# Heavy- and light-chain changes in an antibody Fv against ribosomal protein bS16

The target was the small ribosomal subunit protein bS16 from Candidatus Acetothermia bacterium. The binder was an antibody Fv, numbered sequentially along each chain as shown. Structures and binding effects alike were model predictions, so experiments might show something different.

Target sequence: MAAKIRLKKVGRKGQASYRVVVLDGRKPRDAKVVDDLGFYDPKTDPATYEVKNDAALKWLMDGAKATSAVRDILSRAGVMAAWDAAKREQVASKGK

Starting design: VH: EVQLVESGGGLVQPGGSLRLSCAASGFDIDDYDIHWVRQAPGKGLEWVGLIITELGIPIYDPKFQDRATISADNSKNTAYLQMNSLRAEDTAVYYCARYRIFKFDYWGQGTLVTVSS VL: DIQMTQSPSSLSASVGDRVTITCRASRDIRSSANWYQQKPGKAPKVLIYYANNLAEGVPSRFSGSGSGTDYTLTISSLQPEDFATYYCLQTYSTRFTFGQGTKVEIK

In silico complex, binder last:
Amino acid sequence: MAAKIRLKKVGRKGQASYRVVVLDGRKPRDAKVVDDLGFYDPKTDPATYEVKNDAALKWLMDGAKATSAVRDILSRAGVMAAWDAAKREQVASKGK
Amino acid sequence: EVQLVESGGGLVQPGGSLRLSCAASGFDIDDYDIHWVRQAPGKGLEWVGLIITELGIPIYDPKFQDRATISADNSKNTAYLQMNSLRAEDTAVYYCARYRIFKFDYWGQGTLVTVSS
Amino acid sequence: DIQMTQSPSSLSASVGDRVTITCRASRDIRSSANWYQQKPGKAPKVLIYYANNLAEGVPSRFSGSGSGTDYTLTISSLQPEDFATYYCLQTYSTRFTFGQGTKVEIK
Repeated sequence: MAAKIRLKKVGRKGQASYRVVVLDGRKPRDAKVVDDLGFYDPKTDPATYEVKNDAALKWLMDGAKATSAVRDILSRAGVMAAWDAAKREQVASKGK
Repeated sequence: EVQLVESGGGLVQPGGSLRLSCAASGFDIDDYDIHWVRQAPGKGLEWVGLIITELGIPIYDPKFQDRATISADNSKNTAYLQMNSLRAEDTAVYYCARYRIFKFDYWGQGTLVTVSS
Repeated sequence: DIQMTQSPSSLSASVGDRVTITCRASRDIRSSANWYQQKPGKAPKVLIYYANNLAEGVPSRFSGSGSGTDYTLTISSLQPEDFATYYCLQTYSTRFTFGQGTKVEIK
């Protein structure tokens, strides 16, 4: 029942905007947005985004699962590298 | 196991249309972008476009913008490419591919479309 | 949008040779470059992603380098199974672009 980090379309057709959001993985179909991590615009070239890196990292450390598109965004933002480093540090401190 | 299977190729007349399917198994296409890439006989790879499956948004190379439609049906775990106003230059093997972490990690076997009068 | 100019178009080489293939992007692609191998009648296979990461199962004789606009695929000691066509790909733009390909042939 891990939270899911995914893209979400908001606003009306023709003037839609896209957000990187965290959904409550415990709810079926109509999952509730529990956090909003920033914006994403796939229509620009290159795509543009602004993500709350520390919040995204915290959700990943708490077991949230990201879609492939979100993982690409977070990798470009440096969040996935920070997550890997945090996991390695966590394992090293437990192993002493 | 992850698999992509294209279908719907064949012989079509100039001015006609095609609708190709990319059936996915071993993963949920709602979690991955699906891309279409084609290759004319003896030629290089040409990117056609993608579907951002979780948003339902297609992105196209400008060359195809006005006559291609890329879509997905998540209930069938299948992506689609439709092209209209076909020309001889559209003769190619059409591949679908899954995009994951900066790379195309799985490709289908391709389906041949021949545009000939 | 972003053009990928691949060089050379073809080359002939012997087993054991060091082979270098280059791609130049028309603008900075922030290391978002892939390299693909394709043999006749087969789908392409990824070798290198994000400029210099070796894909799973790819032999260590393959390597990638570069940044900005200039990217290189190197095969340190060419093997018989490496005679194929190679493509670079940029993934920085929302619209991906392949290079035109480099055919590597036996001398």

In the modelled complex, the heavy chain covered a strand and a helix of the target. Heavy-chain Asp30 and Asp31 formed salt bridges with target Arg6 and Lys4, while Glu54 hydrogen-bonded around Arg6, Leu7 and Thr67. Heavy-chain Leu55 lay against Leu7, Lys8 and Tyr18, and Ile52 against Pro42. In the third heavy-chain loop, Tyr99 and Phe102 met the helix around Asp72, but Arg100 sat near the like-charged Arg71. The light chain held the edge, with Tyr92 on target Pro46 and Arg95 paired with Asp45.

## 1. Heavy-chain p.Asp30Glu + p.Arg100Thr + light-chain p.Tyr92Trp

With heavy-chain p.Asp30Glu + p.Arg100Thr and light-chain p.Tyr92Trp, predicted binding was weaker, and the starting design was kept. Glu30 preserved the salt bridge with target Arg6, and Trp92 still rested on Pro46. Thr100 escaped the like charge of Arg71 but made only slight contact with it and Ser68. Heavy-chain Leu55 also lost Lys8. These contacts did not clearly explain the result, nor could the three changes be separated.

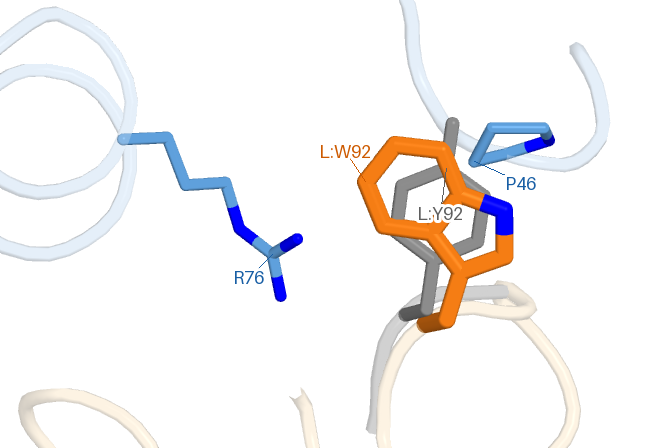
Light-chain p.Tyr92Trp near target Pro46 and Arg76, with the old side chain in gray, the new one in orange and the target residues in blue. These views use one predicted model apiece and draw its polar contacts as dashes; some don't hold up in repeat predictions, and the text doesn't count them.

## 2. Heavy-chain p.Asp30Asn + p.Phe102Ile

Heavy-chain p.Asp30Asn + p.Phe102Ile made predicted binding far weaker, so the variant was dropped. Asp30 had paired with target Arg6, and Phe102 had covered Asp72, Ser75 and Arg76 on the helix. The model no longer placed the variant reliably, leaving no new contacts to compare. Loss of the aromatic ring at 102 may have contributed, but this variant could not isolate it.

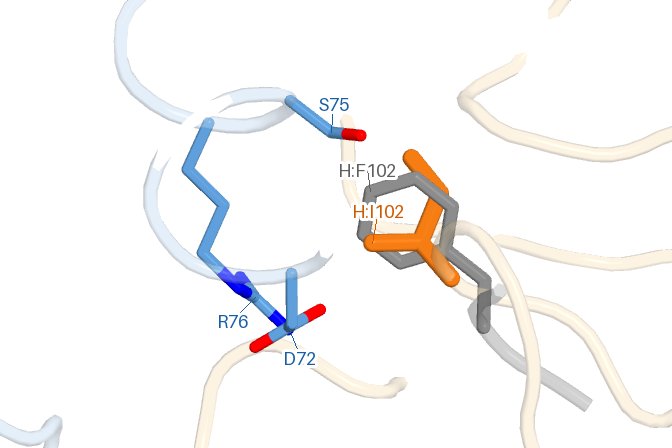
Heavy-chain p.Phe102Ile near target Asp72, Ser75 and Arg76.

## 3. Heavy-chain p.Arg100Glu

The single change p.Arg100Glu, in the third heavy-chain loop, made predicted binding far stronger, and it was carried forward. Where Arg100 had faced the like charge of target Arg71, Glu100 formed a salt bridge with it and a hydrogen bond with Ser68. Neighboring Phe102 gained a backbone hydrogen bond to Asp72 but lost its packing there. Replacing repulsion with attraction probably accounted for much of the gain.

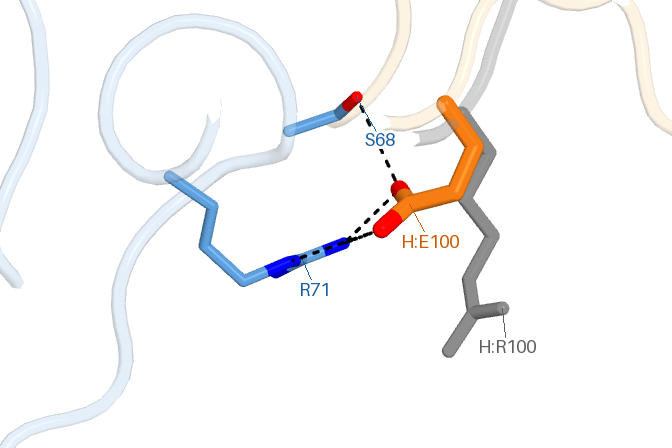
Heavy-chain p.Arg100Glu near target Ser68 and Arg71.

## 4. Heavy-chain p.Asp31Gly + p.Phe102Leu

For heavy-chain p.Asp31Gly + p.Phe102Leu, the modelled interaction got weaker, and the Glu100 design remained the best design so far. Gly31 kept the backbone hydrogen bond with target Ser68 but lost the salt bridge with Lys4. Leu102 still packed against Ser75 and Arg76, without the backbone bond to Asp72. Light-chain Thr91 gained a hydrogen bond with Arg76, while heavy-chain Leu55 lost Lys8. The missing negative charge at 31 may have hurt, though either change could have been responsible.

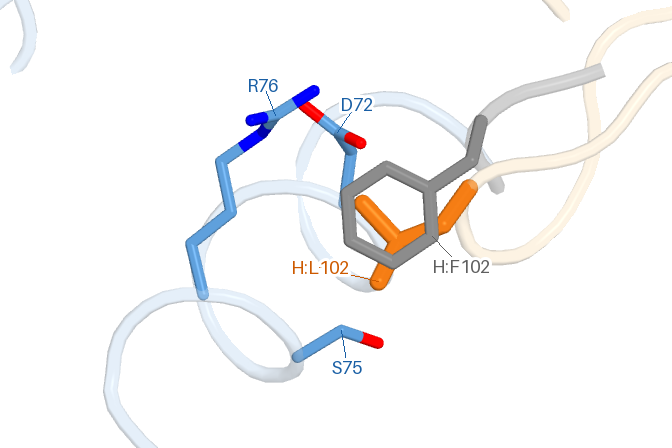
Heavy-chain p.Phe102Leu near target Asp72, Ser75 and Arg76.

## 5. Heavy-chain p.Leu55Trp + light-chain p.Thr91Gln

Heavy-chain p.Leu55Trp with light-chain p.Thr91Gln gave far weaker predicted binding and was not kept. Leu55, in the second heavy-chain loop, had packed among target Leu7, Lys8, Lys9 and Tyr18; Thr91 had used its backbone to hydrogen-bond with Arg76. No dependable placement emerged for the variant. Trp may have been too bulky for the space Leu55 filled, but the light-chain change remained an alternative cause.

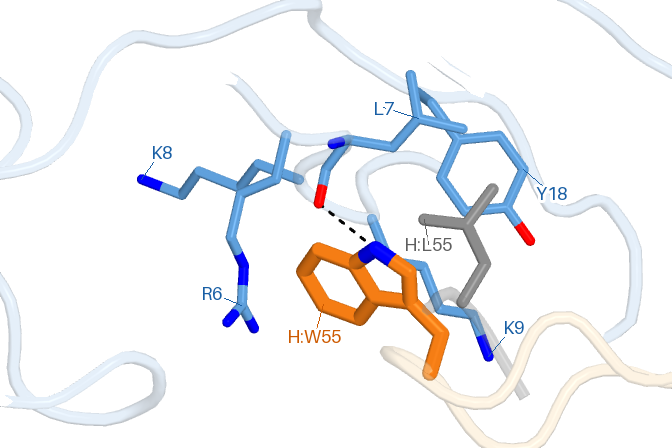
Heavy-chain p.Leu55Trp near target Arg6, Leu7, Lys8, Lys9 and Tyr18.

## 6. Heavy-chain p.Asp33Asn + p.Ile52Gln

Heavy-chain p.Asp33Asn + p.Ile52Gln left predicted binding far weaker, and the best design so far stood. Position 33 made only marginal contact with target Ala69 before and after. At 52, Ile had packed against Pro42, whereas Gln formed a hydrogen bond with Tyr40. Swapping a greasy side chain for a polar one beside Pro42 may have been costly, although the changes were not tested apart.

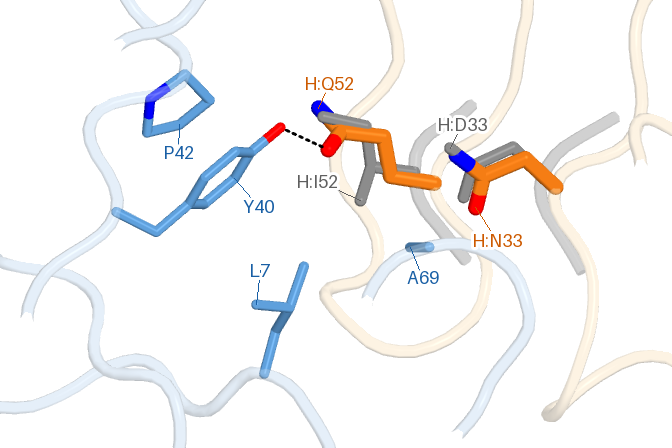
Heavy-chain p.Ile52Gln and p.Asp33Asn near target Leu7, Tyr40, Pro42 and Ala69.

## 7. Light-chain p.Ser32Gly

Light-chain p.Ser32Gly left predicted binding essentially unchanged, and it was not carried forward. Ser32, in the first light-chain loop, had hydrogen-bonded with target Arg76; Gly32, having no side chain to do so, made no lasting contact. That polar contact therefore seemed to contribute little in the model.

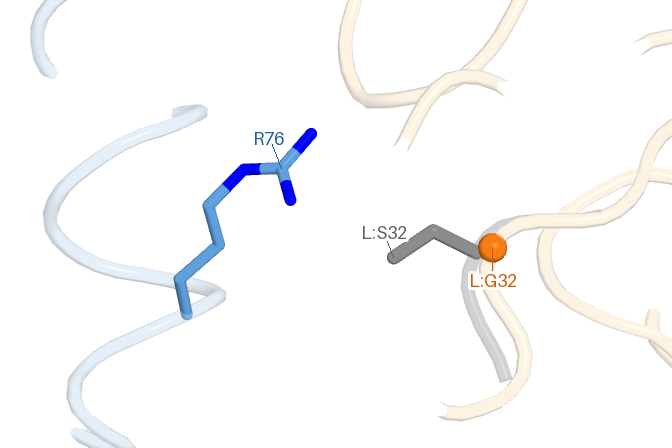
Light-chain p.Ser32Gly near target Arg76.

## 8. Heavy-chain p.Glu100Tyr

Heavy-chain p.Glu100Tyr brought no real change in predicted binding, so Glu100 was retained. Tyr100 gave up the salt bridge with target Arg71, but packed against Arg71 and Ser68 and hydrogen-bonded with Arg71. Phe102 also regained packing on Asp72. An aromatic, polar side chain seemingly could stand in for the acid here.

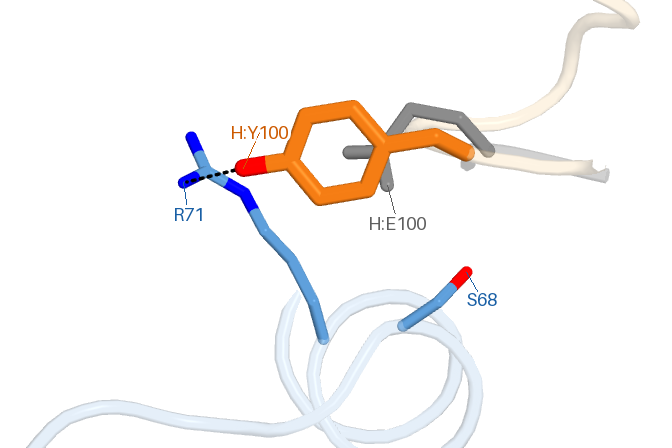
Heavy-chain p.Glu100Tyr near target Ser68 and Arg71.

## 9. Heavy-chain p.Asp31Glu + p.Glu54Asp + p.Glu100Gln

Heavy-chain p.Asp31Glu + p.Glu54Asp + p.Glu100Gln weakened the modelled interaction greatly and was set aside. Before the changes, Asp31 paired with target Lys4, Glu100 paired with Arg71, and the side chain of Glu54 hydrogen-bonded with Thr67 and the backbone of Leu7. Afterwards, no placement could be trusted. The altered side-chain lengths at 31 and 54 and the lost charge at 100 may each have mattered; their shares were unknown.

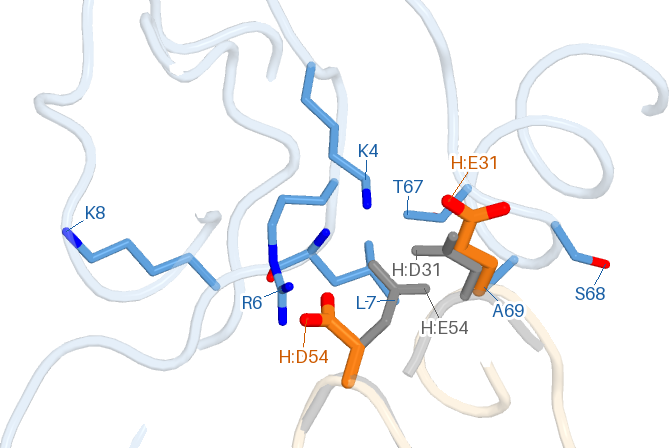
Heavy-chain p.Glu54Asp and p.Asp31Glu, laid onto the earlier design's pose, near target Lys4, Arg6, Leu7, Lys8, Thr67, Ser68 and Ala69.

## 10. Heavy-chain p.Asp30Asn + p.Phe102Tyr

With heavy-chain p.Asp30Asn + p.Phe102Tyr, predicted binding held level, and the best design so far was unchanged. Asn30 merely grazed target Arg6, losing the salt bridge. Tyr102 kept the backbone hydrogen bond to Asp72 and the packing on Ser75 and Arg76, probably because it retained an aromatic ring. Light-chain Ser32 lost its hydrogen bond with Arg76.

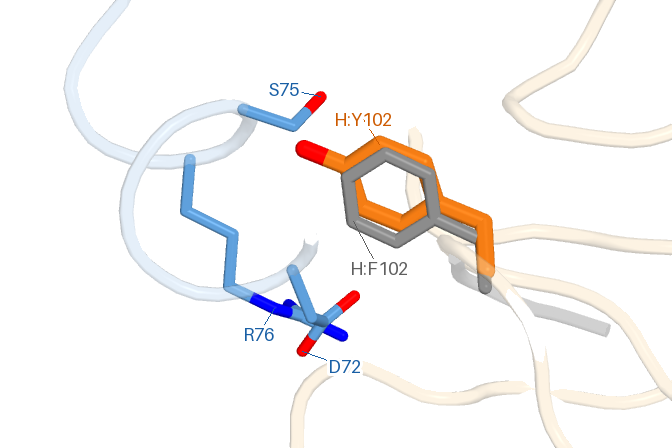
Heavy-chain p.Phe102Tyr near target Asp72, Ser75 and Arg76.

## 11. Light-chain p.Arg27Val

Light-chain p.Arg27Val produced about the same predicted binding and was not adopted. In the first light-chain loop, neither Arg27 nor Val27 held a lasting contact with the target. The absence of a contact to lose was consistent with the flat result.

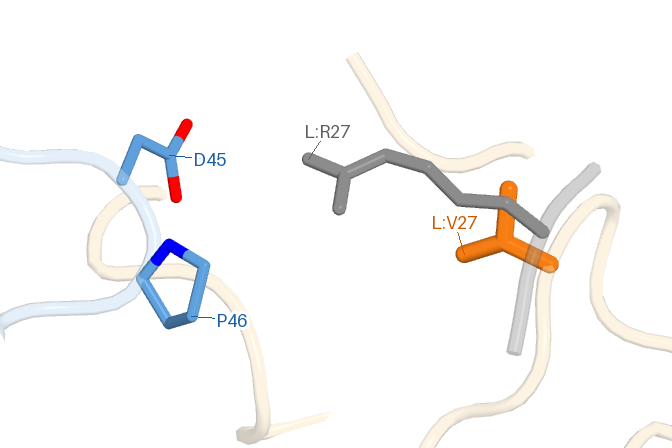
Light-chain p.Arg27Val near target Asp45 and Pro46.

## 12. Heavy-chain p.Tyr32Asp

The lone change p.Tyr32Asp, in the first heavy-chain loop, made predicted binding far weaker and was rejected. Asp32 still packed on target Ser68 and even added a salt bridge with Arg71, while Asp31 gained a backbone hydrogen bond to Ser68. However, Glu100 lost its hydrogen bond with Ser68, and Phe102 its backbone bond to Asp72. The new charge pair apparently did not make up for losing the large aromatic side chain.

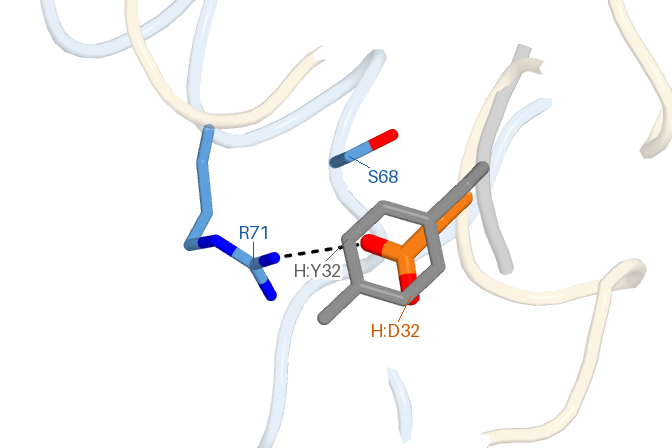
Heavy-chain p.Tyr32Asp near target Ser68 and Arg71.

## 13. Heavy-chain p.Ile101Ser + light-chain p.Ala55Met + p.Thr94Asn

Heavy-chain p.Ile101Ser with light-chain p.Ala55Met + p.Thr94Asn gave stronger predicted binding, and all three changes were carried forward. Ser101 gave up packing on target Arg71 for faint contact with Ser68 and Asp72. Position 55 had no lasting contact either way. The side chain of Asn94 hydrogen-bonded to the backbone of Pro42, Lys43 and Thr44, while its own backbone kept the bond to Asp45. Its polar side chain may suit this loop, but the gain belonged to the combination.

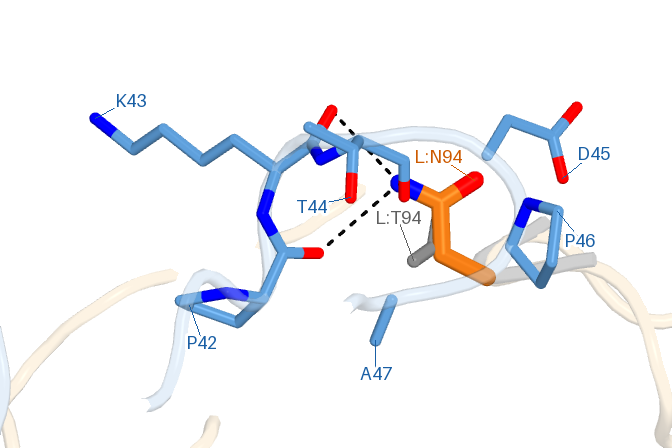
Light-chain p.Thr94Asn near target Pro42, Lys43, Thr44, Asp45, Pro46 and Ala47.

## 14. Heavy-chain p.Ile52Leu + p.Tyr99Trp + p.Phe102Ile

Heavy-chain p.Ile52Leu + p.Tyr99Trp + p.Phe102Ile made predicted binding far weaker, leaving the previous design in place. The whole pose shifted. Leu52 left target Pro42, Trp99 kept a hydrogen bond with Asp72 but lost its backbone bond to Ser68, and Ile102 packed on Ser75 and Met80. Heavy-chain Asp30 and Asp31 lost their salt bridges with Arg6, Arg29 and Lys4. Those lost charge pairs may explain much of the drop, but not which change triggered it.

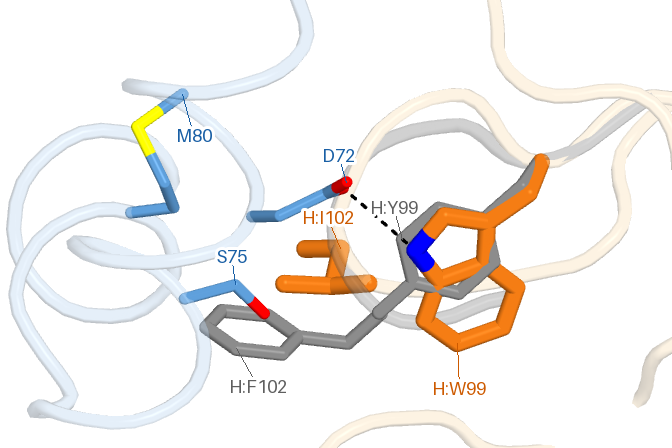
Heavy-chain p.Phe102Ile and p.Tyr99Trp near target Asp72, Ser75 and Met80, with the old binder laid onto the new pose.

## 15. Heavy-chain p.Asp31Leu + p.Glu100Gln + light-chain p.Tyr92Trp

For heavy-chain p.Asp31Leu + p.Glu100Gln and light-chain p.Tyr92Trp, the modelled interaction got far weaker, and nothing was carried forward. Leu31 kept the backbone hydrogen bond with target Ser68 but not the salt bridge with Lys4. Gln100 lost Arg71 and only brushed Ser68. Trp92 stayed on Pro46 and added Arg76. Removing two acids that faced basic residues probably hurt, though the changes were not separated.

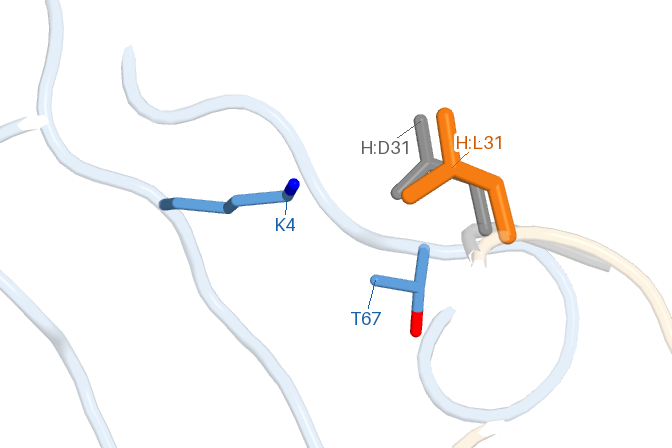
Heavy-chain p.Asp31Leu near target Lys4 and Thr67.

## 16. Heavy-chain p.Asp30Asn

Heavy-chain p.Asp30Asn, tested alone, had almost no effect on predicted binding, and Asp30 stayed. The salt bridges with target Arg6 and Arg29 disappeared. In their place, Glu54 formed a salt bridge with Arg6, Tyr32 hydrogen-bonded with Arg71, and Tyr99 with Arg76, although Phe102 lost packing on Asp72. The new contacts may have offset the lost charge.

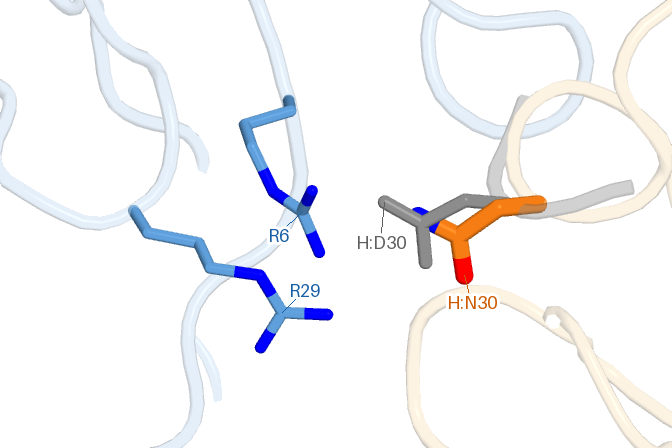
Heavy-chain p.Asp30Asn near target Arg6 and Arg29.

## 17. Heavy-chain p.Asp33Pro + p.Ile52Phe

Heavy-chain p.Asp33Pro + p.Ile52Phe yielded stronger predicted binding and became the best design so far. Pro33 made only light contact with target Ser68 and Ala69. Phe52 kept Ile52's packing on Pro42 and extended it to Ala69; its larger aromatic surface may have helped, but the pair was not split. Elsewhere, Leu55 gained Lys9 and light-chain Asn94 gained a hydrogen bond with Tyr40, while Ile57 lost Lys43.

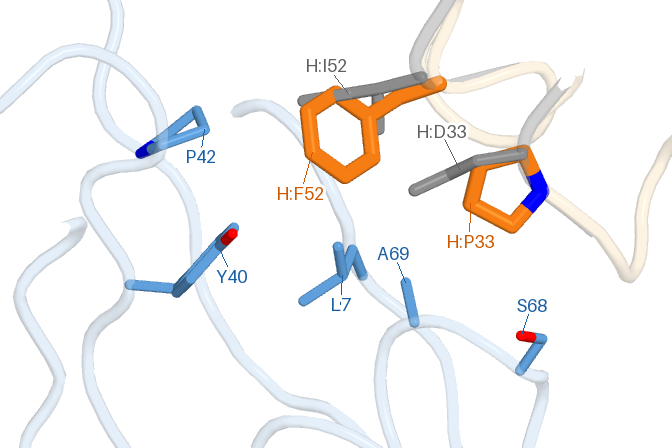
Heavy-chain p.Ile52Phe and p.Asp33Pro near target Leu7, Tyr40, Pro42, Ser68 and Ala69.

## 18. Light-chain p.Arg95Thr

Light-chain p.Arg95Thr made predicted binding far weaker, so Arg95 was kept. Arg95 had only just reached target Lys43, and Thr95 had no lasting contact. Ser32 lost its hydrogen bond with Arg76, and Asn94 exchanged Tyr40 for the backbone of Thr44. These modest shifts did not explain so large a drop.

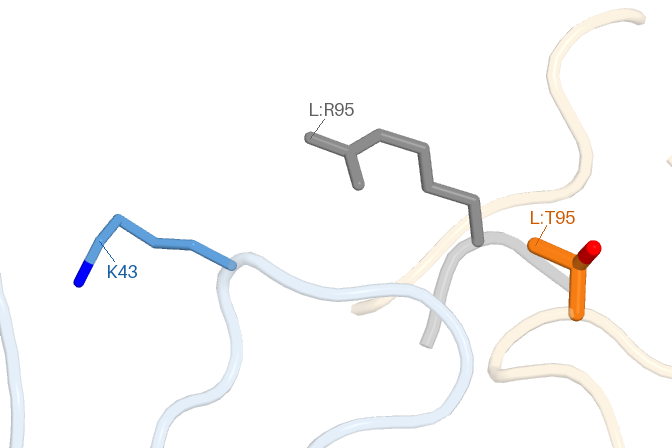
Light-chain p.Arg95Thr near target Lys43.

## The final design

The overall best was the variant from section 17, carrying heavy-chain Pro33, Phe52, Glu100 and Ser101 and light-chain Met55 and Asn94. Its predicted binding was far stronger than that of the starting design.

Final design: VH: EVQLVESGGGLVQPGGSLRLSCAASGFDIDDYPIHWVRQAPGKGLEWVGLIFTELGIPIYDPKFQDRATISADNSKNTAYLQMNSLRAEDTAVYYCARYESFKFDYWGQGTLVTVSS VL: DIQMTQSPSSLSASVGDRVTITCRASRDIRSSANWYQQKPGKAPKVLIYYANNLMEGVPSRFSGSGSGTDYTLTISSLQPEDFATYYCLQTYSNRFTFGQGTKVEIK

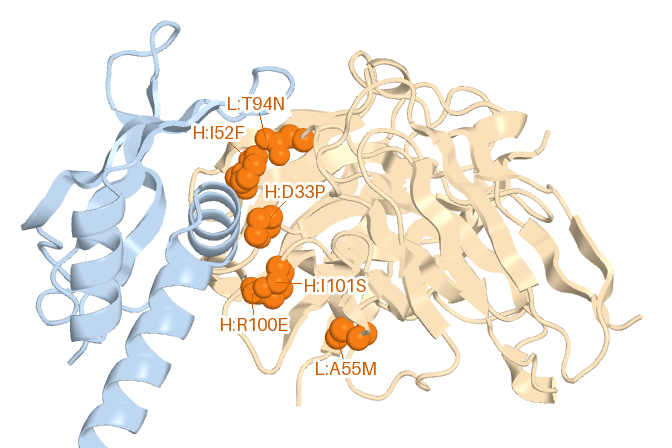
The whole final complex, with the target in pale blue, the binder in pale orange and the side chains that differ from the start as orange spheres.

## What this target wants from a binder

The predictions favor a heavy chain that matches the target's basic patches with acids and covers its helix with aromatic side chains. The clearest single lesson was at heavy-chain 100: Arg beside target Arg71 was poor, while Glu or Tyr served about equally well. Tyr32 also mattered, since Asp there was far weaker despite a new salt bridge.

Phe or Tyr suited position 102; Ile and Leu appeared only in weaker combinations. Asp31, opposite Lys4, and Glu54, beside Leu7 and Thr67, seem worth keeping, as does Leu55, but their replacements were never tested alone. Position 52 appears to want a hydrophobic side chain that reaches Pro42, with Phe the most promising. An acid at 30 looked dispensable.

On the light chain, Asn94 fits the polar loop around Pro42, though its benefit was not isolated. Arg95 should stay, for reasons the contacts do not reveal, whereas positions 27 and 32 tolerated change. Above all, the predictions advise against placing positive charge near Arg71, giving up the aromatic side chain at 32, or counting on one new salt bridge to repay lost packing.